# An antibody Fv against a YHS domain protein

A surface that mixes aromatic rings with charged and polar groups poses a double problem: a binder has to cover the rings closely while leaving the polar groups with partners, either its own or water. The site on this YHS domain protein from Alphaproteobacteria is such a surface, with tryptophan, tyrosine and histidine among arginines and acidic residues, spread over loops and helices.

Target sequence: MDARRMDMLLTRRVLIASGAAALLARPVMADEPRWYQNRAYAADGADVVAYFGLEPGANGVAGSDKFVTEWNGAKWRFSSAENQAAFEANPQKYAPAFGGYCAWAVSQGYTAHGDKDAWTVHQGRLYPNYNKSVRQRWLGDVPGNVSKGEANWPTVLGG

Starting Fv: VH: EVQLVQSGAEVKKPGESLKISCKGSGYILKGRLIGWVRQMPGKGLEWMGIIDLSDGDTRYSPSFQGQVTISADKSITTAYLQWSSLKASDTAMYYCARRRGEIAPLPYQLWGQGTLVTVSS VL: DIVMTQTPLSSPVTLGQPASISCRSSQSLVNKNGNTILSWLQQRPGQPPRLLIYEVDYHHSGVPDRFSGSGAGTDFTLKISRVEAEDVGVYYCMQLLKDPSTFGGGTKVEIK

In silico complex, binder last:
């Protein structure tokens, strides 16, 4: 079957080009990394693909060290080979909005961590929050908070 | 590169005044707080107080209330720590540090290089 | 004021071996939202403090995996799974729950 998948365990690097905006970035000017990372993994170590099949309010799914992809300057882990392959085929679809930082915080002009278990998929995009209480606040005006966050991103990373 | 840059080392005599500075390169001032921390020679860290750069709101540790003045000039993204009359016991390293406020108690993520203040007769 | 008590005061460690640092607070560090407001700082010789871990177990950017935090309520631990030469310095716990923010007394990690 798939020699491509076996090669991935030994030497794989996913060379998916970042968007044009990533090529224009000046990373030495930022306070914070492009992607929120906890213990060396983006998205608080969660399987970002799994969220798209979870019921609202469910806890996130932790990834496994067995299924790791390097993409866009971060390490991403997954709970299955299937989810890993889905991410690699279209990472922009599954990567969290606002680098995986708290979407409420970004809407307010600063960064805070995103919690694996505080999340919303809205119009096909994953939005983490600081905790479940902050998620409830963010849910009070999702279109408005998304718009404010987009206006602050990525400038908010500089401070 | 984003950083906090403090003014240079000071050698002073008791009774003299002093104002040291902490300049940040910041893009957004809202919700930015600068704290001051003392470290006496060979000792641990002591929180002195904090200022909100956006409105100048200032809070002090009870141990330092009335002993120092914390202020800011937001037009140049600078916080200050000031003594009207130094004592020999003010000899220490002084750090500034930046945190963000509000929905979560975000930590002091960015620290200045320190300002050594020596007060001796 | 919330008193932060660290043990040990000094932790001489053989290179490559683990180190464990304890911090105890005089009252719970849990805020009304259920978050535990406890940070760990590292101060290498001759350098300013540096944030390592916040909210008990969240890593600041660039902090190696060999550092881990744990604990709840009033009892917290920082572990270094495998001490490297660059880990020499003084480690402080810090609470941000109530003003004045307070630090533990520090734990010196050194290579023996």
């Amino acid at each position: 079957m798939d020699a491509r998948r076996m090669d991935m365990l030994l030497t794989r690097r996913v060379l998916i080009a970042s968007g044009a905006a990533a090529l224009l970035a000046r990373p030495v000017m930022a306070d914070e990394p492009r992607w929120y990372q906890n213990r060396a993994y983006a998205a608080d170590g969660a399987d970002v693909v799994a969220y798209f099949g979870l019921e609202p309010g469910a806890n996130g799914v932790a990834g496994s060290d067995k299924f790791v992809t390097e993409w866009n300057g971060a390490k991403w882990r997954f709970s299955s080979a299937e989810n890993q392959a889905a991410f690699e085929a279209n990472p922009q679809k599954y990567a969290p909005a606002f680098g995986g930082y708290c979407a409420w915080a970004v809407s307010q002009g600063y960064t805070a961590h995103g919690d694996k278990d505080a999340w919303t998929v809205h119009q096909g995009r994953l939005y983490p929050n600081y905790n479940k209480s902050v998620r409830q606040r963010w849910l009070g005006d999702v279109p408005g908070n998304v718009s404010k966050g987009e206006a602050n991103w990525p400038t908010v990373l500089g401070g | 590169e984003v950083q906090l840059v403090q003014s240079g080392a000071e050698v002073k005599k008791p009774g003299e005044s002093l104002k040291i500075s902490c300049k940040g390169s910041g893009y957004i001032l809202k919700g930015r707080l600068i704290g001051w921390v003392r470290q006496m020679p060979g000792k641990g860290l002591e929180w002195m107080g904090i200022i909100d750069l956006s409105d100048g709101d200032t809070r002090y540790s009870p141990s330092f209330q009335g002993q120092v003045t914390i202020s800011a000039d937001k037009s140049i993204t600078t916080a200050y720590l000031q003594w009207s009359s130094l004592k020999a016991s003010d000899t220490a390293m002084y750090y500034c540090a930046r945190r963000r406020g509000e929905i979560a108690p975000l930590p002091y993520q960015l620290w200045g290089q320190g300002t050594l203040v020596t007060v001796s007769s | 004021d919330i008193v932060m008590t660290q043990t040990p005061l000094s932790s001489p460690v053989t290179l490559g071996q683990p180190a464990s640092i304890s911090c105890r607070s005089s009252q719970s560090l849990v805020n009304k939202n259920g978050n535990t407001i406890l940070s760990w700082l590292q101060q290498r010789p001759g350098q300013p403090p540096r944030l390592l871990i916040y909210e008990v177990d969240y890593h600041h950017s660039g902090v190696p995996d060999r550092f881990s935090g744990s604990g709840a309520g009033t009892d917290f631990t920082l572990k270094i799974s495998r001490v490297e030469a660059e880990d020499v310095g003084v480690y402080y716990c810090m609470q941000l729950l109530k003003d004045p923010s307070t630090f533990g007394g520090g734990t010196k990690v050194e290579i023996k």

Structures and binding changes alike are computed, not measured, the latter reflecting how a prediction model rates each interface. Each candidate is made from, and compared with, the parent sequence, meaning the best design up to that point. Numbering runs sequentially along each chain and follows no antibody scheme.

## CDR-L2 and CDR-H1

Light-chain Y58L, in CDR-L2, underperforms the starting sequence in silico. Leucine keeps some hydrophobic bulk but gives up the ring and hydroxyl. Neither Fv is placed reliably on the target, so contacts cannot explain the difference.

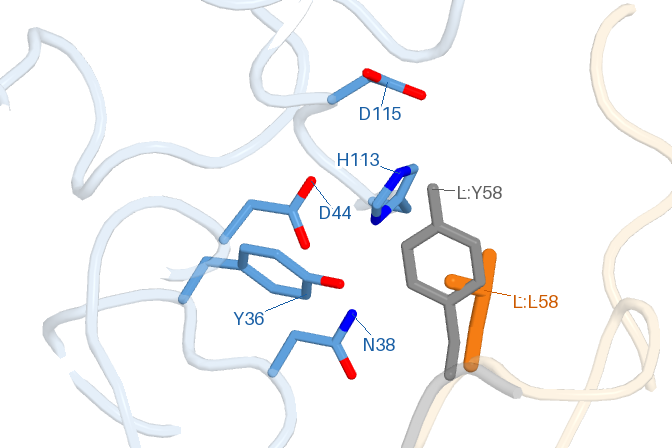
Light-chain Y58L with target Tyr36, Asn38, Asp44, His113 and Asp115, showing the old side chain in gray, the new in orange and the target residues in blue. Here and below, any dashes link polar atoms that lie close in one sampled model; the text counts only contacts that most of the models share.

Heavy-chain R32P + light-chain D57S leaves predicted binding about unchanged. The pair removes a positive charge from CDR-H1 and a negative one from CDR-L2. The binding geometry remains uncertain, and the parent sequence stays as it is.

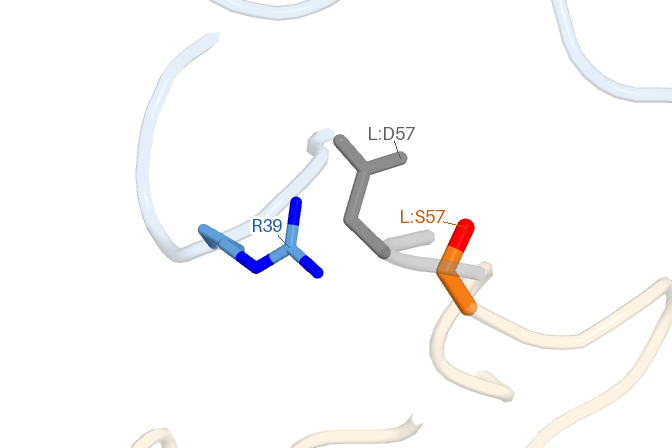
Light-chain D57S with target Arg39.

Light-chain Y58T gives a predicted loss, again without a dependable pose. Threonine offers a hydroxyl on a short, branched side chain. Since neither it nor leucine stands in for tyrosine, the ring or its reach may matter.

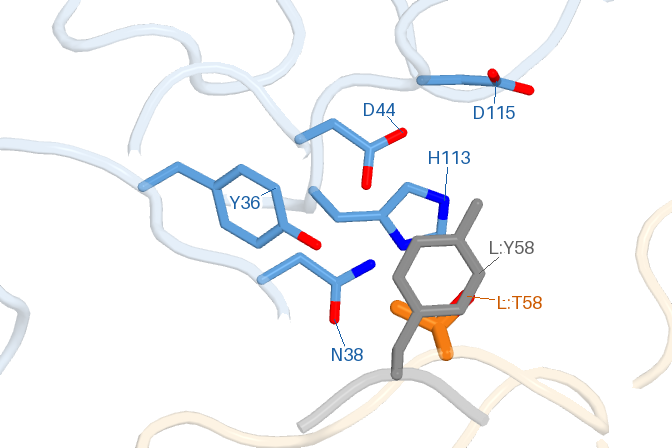
Light-chain Y58T with target Tyr36, Asn38, Asp44, His113 and Asp115.

## CDR-L1 and CDR-L2

Light-chain N33D, in CDR-L1, is predicted to boost binding greatly and enters the parent sequence. The Fv now adopts a defined pose, in which light-chain Asp33 only grazes target Ser133. Exchanging an amide for a carboxylate changes charge with little change in shape, so the benefit may be electrostatic, although so faint a contact does not explain its size.

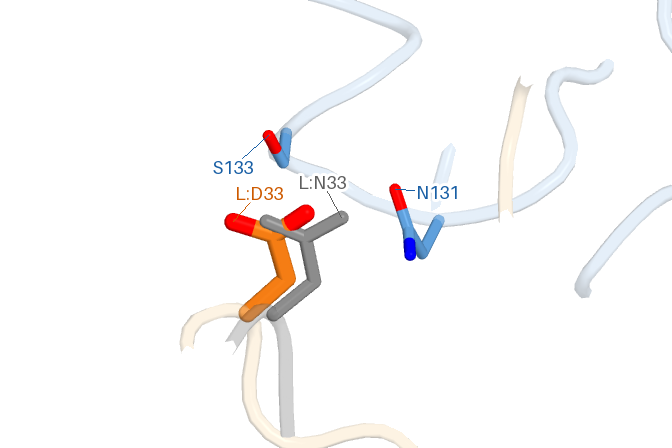
Light-chain N33D with target Asn131 and Ser133.

Light-chain D57S, now on its own, underperforms the new parent sequence in silico. Aspartate lightly contacts target Asn38 and Arg39, whereas serine has no lasting partner. Heavy-chain Leu106 also loses its packing against target Ala112. A negative charge near the target arginine plausibly helps even without close contact.

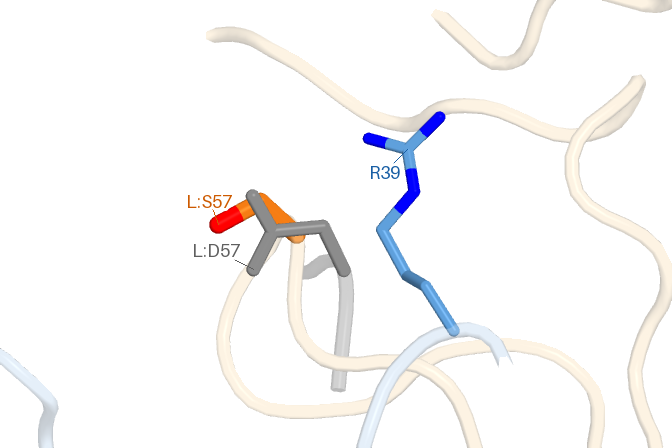
Light-chain D57S alongside target Arg39.

## The heavy-chain loops and CDR-L2

Heavy-chain I103P + light-chain S61N brings a large predicted gain, and both mutations are carried forward. In CDR-H3, isoleucine lies against target Trp104, Ala105, Tyr110, Tyr130 and Val134. Proline instead rests on target Trp104 and Arg137 and hydrogen bonds through its backbone to Tyr110. Next to it, heavy-chain Ala104 gains packing and a backbone hydrogen bond with target Tyr110, and heavy-chain Pro105 meets target Tyr130. Proline restricts the backbone and may hold the loop in a shape that suits these rings.

In CDR-L2, serine only skims target Glu32 and Pro33, while the longer asparagine sits against Pro33 and hydrogen bonds to the backbone of target Asp31. Elsewhere, heavy-chain Arg32 loses a hydrogen bond to the backbone of target Gly109. Neither mutation is tested alone, so the credit belongs to the pair.

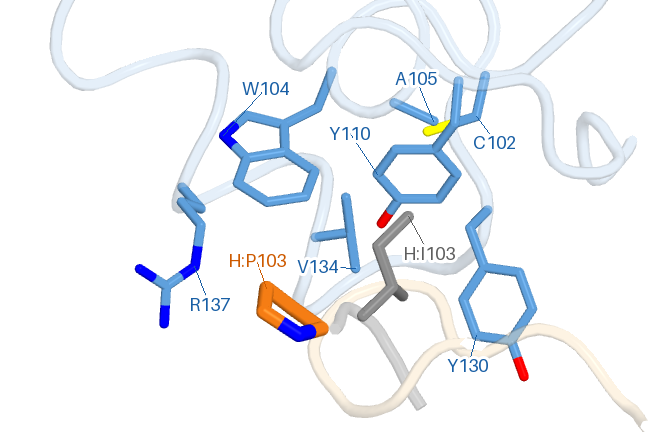
Heavy-chain I103P with target residues including Trp104, Tyr110, Tyr130, Val134 and Arg137.

Light-chain D57R is predicted to diminish binding. Aspartate makes a backbone hydrogen bond to target Arg39, while arginine forms salt bridges with target Asp44 and Asp115 in a shifted pose. Heavy-chain Tyr27 and Arg100 gain hydrogen bonds, but heavy-chain Pro103 loses its contact with target Trp104 and its backbone bond to Tyr110. The reversed charge appears to find new partners at the expense of the CDR-H3 fit.

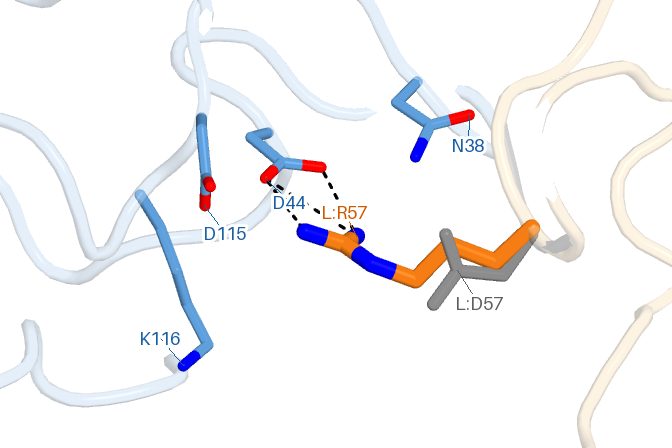
Light-chain D57R with target Asn38, Asp44, Asp115 and Lys116, the old binder overlaid on the new pose.

Heavy-chain R32I, in CDR-H1, outperforms the parent sequence in silico and is kept. Arginine hydrogen bonds to the backbone of target Gly159, while isoleucine makes no persistent contact with the target. As the pose adjusts, heavy-chain Ala104 trades packing on target Tyr110 for Val134, and heavy-chain Val2 leaves target Asp31. The benefit seems indirect, perhaps because removing a long, charged side chain lets CDR-H3 settle differently.

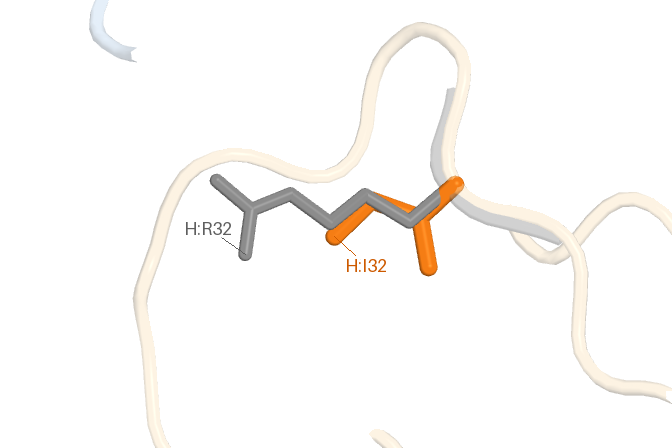
Heavy-chain R32I, with the old binder overlaid on the new pose and no target residue near enough to draw.

## Around target His113

Light-chain Y58I causes a large predicted loss. Both side chains contact target His113, but the Fv moves. Heavy-chain Pro103 loses its backbone bond to target Tyr110, heavy-chain Ala104 leaves target Val134, and light-chain Asn35 comes away from target Tyr130. Together with the leucine and threonine results, this suggests that the flat tyrosine ring helps orient the Fv in a way that smaller, branched side chains do not.

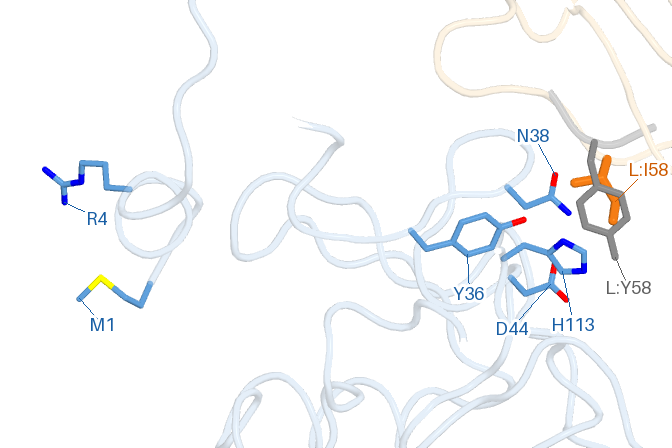
Light-chain Y58I with target residues including Tyr36, Asn38, Asp44 and His113.

Light-chain Y54D + Y58W underperforms by a wide margin in silico. Light-chain Tyr54, a framework residue, both packs against and hydrogen bonds to target His113, whereas aspartate hardly reaches His113 or Tyr130. Tryptophan at position 58 extends its contact from target His113 to Asp44 and Asp115. In the altered pose, light-chain His59 gains backbone hydrogen bonds to target Tyr36 and Asn38, but heavy-chain Pro103 and Ala104 lose theirs to target Tyr110. Either mutation, or both, could be responsible.

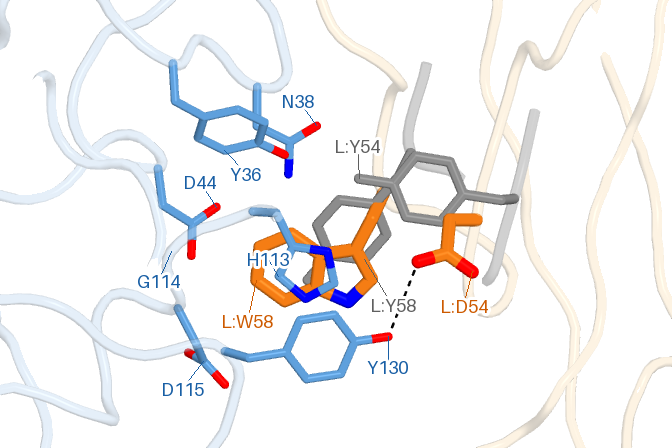
Light-chain Y54D + Y58W with target residues including Asp44, His113, Asp115 and Tyr130.

Heavy-chain P105Y + light-chain Y54R is predicted to diminish binding sharply. The CDR-H3 proline rests against target Tyr130, but the bulkier tyrosine finds no stable contact. Arginine at light-chain 54 only brushes target Ala112 and His113, giving up the parent's packing and hydrogen bond. The Fv shifts, gaining heavy-chain contacts with target Gly159, while heavy-chain Pro103 loses its bond to target Tyr110 and its contact with Arg137.

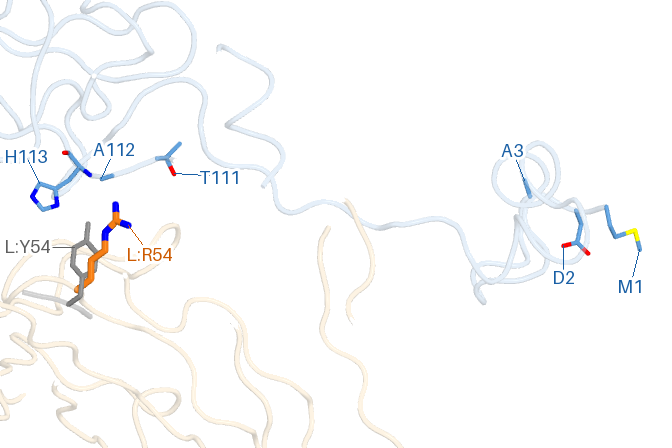
Light-chain Y54R with target residues including Thr111, Ala112 and His113.

Light-chain Y54R alone gives a predicted loss, though a smaller one than the pair. Arginine still hydrogen bonds to target His113 but does not pack against it, and heavy-chain Ala104 slips off target Val134 as the pose changes. The tyrosine ring therefore seems to contribute beyond its hydrogen bond. The comparison also suggests that heavy-chain P105Y adds a cost, at least alongside this arginine.

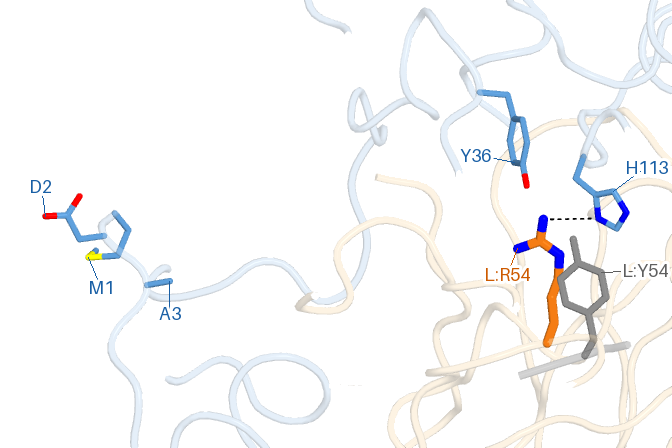
Light-chain Y54R with target residues including Tyr36 and His113.

## Around target Asn131 and Tyr110

With light-chain N35F, in CDR-L1, the candidate strongly underperforms in silico. Asparagine lies against target Tyr130 and hydrogen bonds to Asn131. Phenylalanine touches Asn131 but has no polar group to pair with it. In the shifted pose, heavy-chain Glu102 gains a backbone bond to target Tyr110, while heavy-chain Pro103 and Ala104 lose theirs. A compact amide probably fits here better than a large ring.

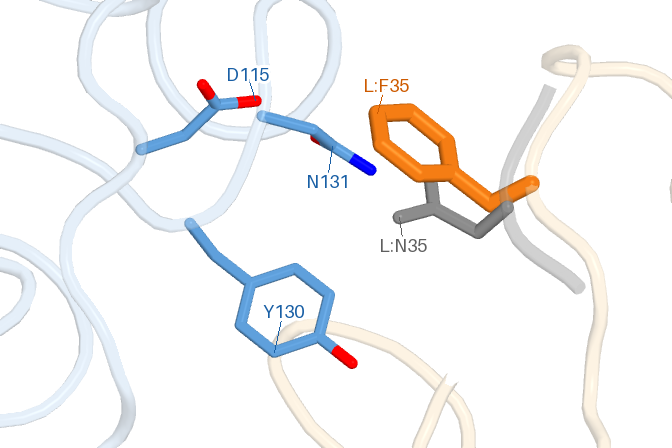
Light-chain N35F with target Asp115, Tyr130 and Asn131.

Light-chain D33I produces a large predicted loss. Aspartate sits at the fringe of target Asn131 and Ser133, while isoleucine presses directly on Ser133. The Fv repositions, and despite some new contacts elsewhere, heavy-chain Pro103 loses target Trp104 and its bond to Tyr110. Aspartate ranks far above both asparagine and isoleucine, which points to charge rather than closeness of contact.

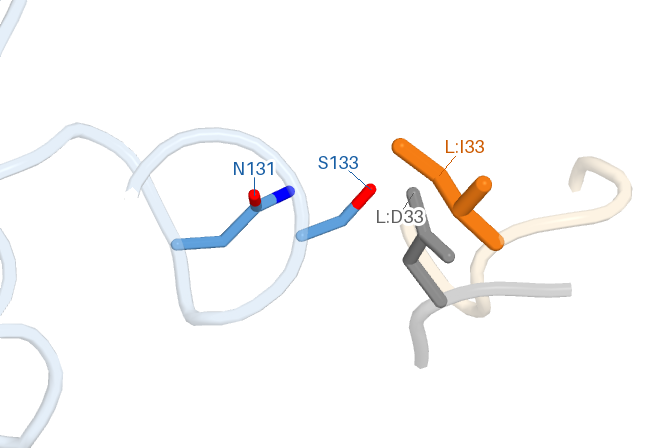
Light-chain D33I with target Asn131 and Ser133.

Heavy-chain R100K, in CDR-H3, is predicted to diminish binding greatly. Arginine lies against target Tyr110. Lysine keeps that contact and adds a salt bridge to target Glu32 and hydrogen bonds to Thr111, while heavy-chain Glu102 pairs with target Arg137. However, the pose moves, and heavy-chain Pro103 loses its bond to target Tyr110 and its packing on Arg137. Arginine's flat guanidinium group may support a loop arrangement that positive charge alone cannot.

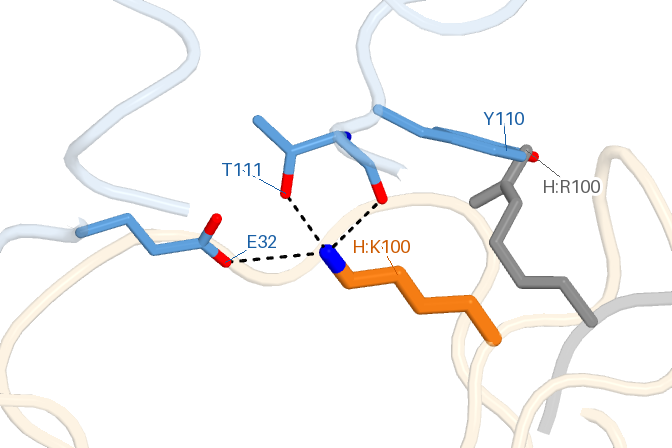
Heavy-chain R100K with target Glu32, Tyr110 and Thr111.

## The whole interface

The best design carries heavy-chain R32I + I103P and light-chain N33D + S61N. It far outperforms the starting sequence in silico, and its interface is predicted with confidence.

Final Fv: VH: EVQLVQSGAEVKKPGESLKISCKGSGYILKGILIGWVRQMPGKGLEWMGIIDLSDGDTRYSPSFQGQVTISADKSITTAYLQWSSLKASDTAMYYCARRRGEPAPLPYQLWGQGTLVTVSS VL: DIVMTQTPLSSPVTLGQPASISCRSSQSLVNKDGNTILSWLQQRPGQPPRLLIYEVDYHHNGVPDRFSGSGAGTDFTLKISRVEAEDVGVYYCMQLLKDPSTFGGGTKVEIK

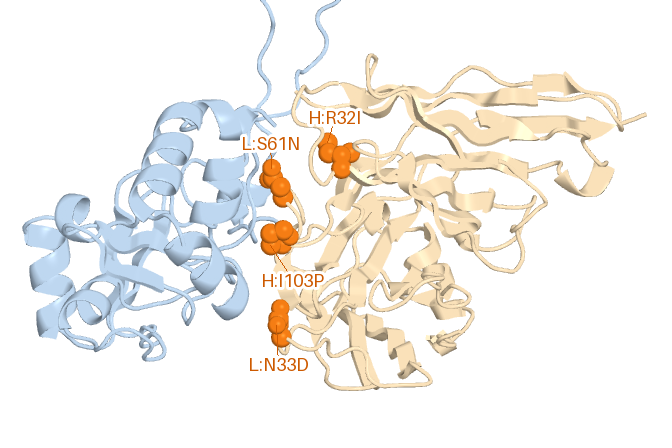
The final complex, with the target in pale blue, the binder in pale orange and the side chains that differ from the start as orange spheres.

The predictions favor a compact, nonpolar CDR-H3 tip against the target's aromatic residues. Heavy-chain Pro103, Ala104 and Pro105 together cover target Trp104, Tyr130, Val134 and Arg137, while heavy-chain Arg100 and Leu106 lie against target Tyr110. That tyrosine also hydrogen bonds to the backbone of heavy-chain Pro103 and Ala104, and the Pro103 bond disappears in every large predicted loss. At heavy-chain 32, isoleucine is preferred to arginine despite having no lasting target contact.

On the light chain, the predictions favor tyrosines at 54 and 58 against target His113, a small amide at 35 for target Asn131, and aspartate at 33 near target Ser133. Light-chain Asp57 forms a salt bridge with target Arg39 in the final model. Light-chain Glu55 hydrogen bonds to target Tyr130 and light-chain Asn61 rests on target Pro33, although neither is tested in isolation.

The changes to avoid, by these predictions, are replacing those tyrosines with nonaromatic side chains, removing either aspartate's charge, placing hydrophobic bulk at light-chain 33 or 35, and substituting lysine for heavy-chain Arg100. Even a new salt bridge is a poor trade when it comes with a displaced CDR-H3.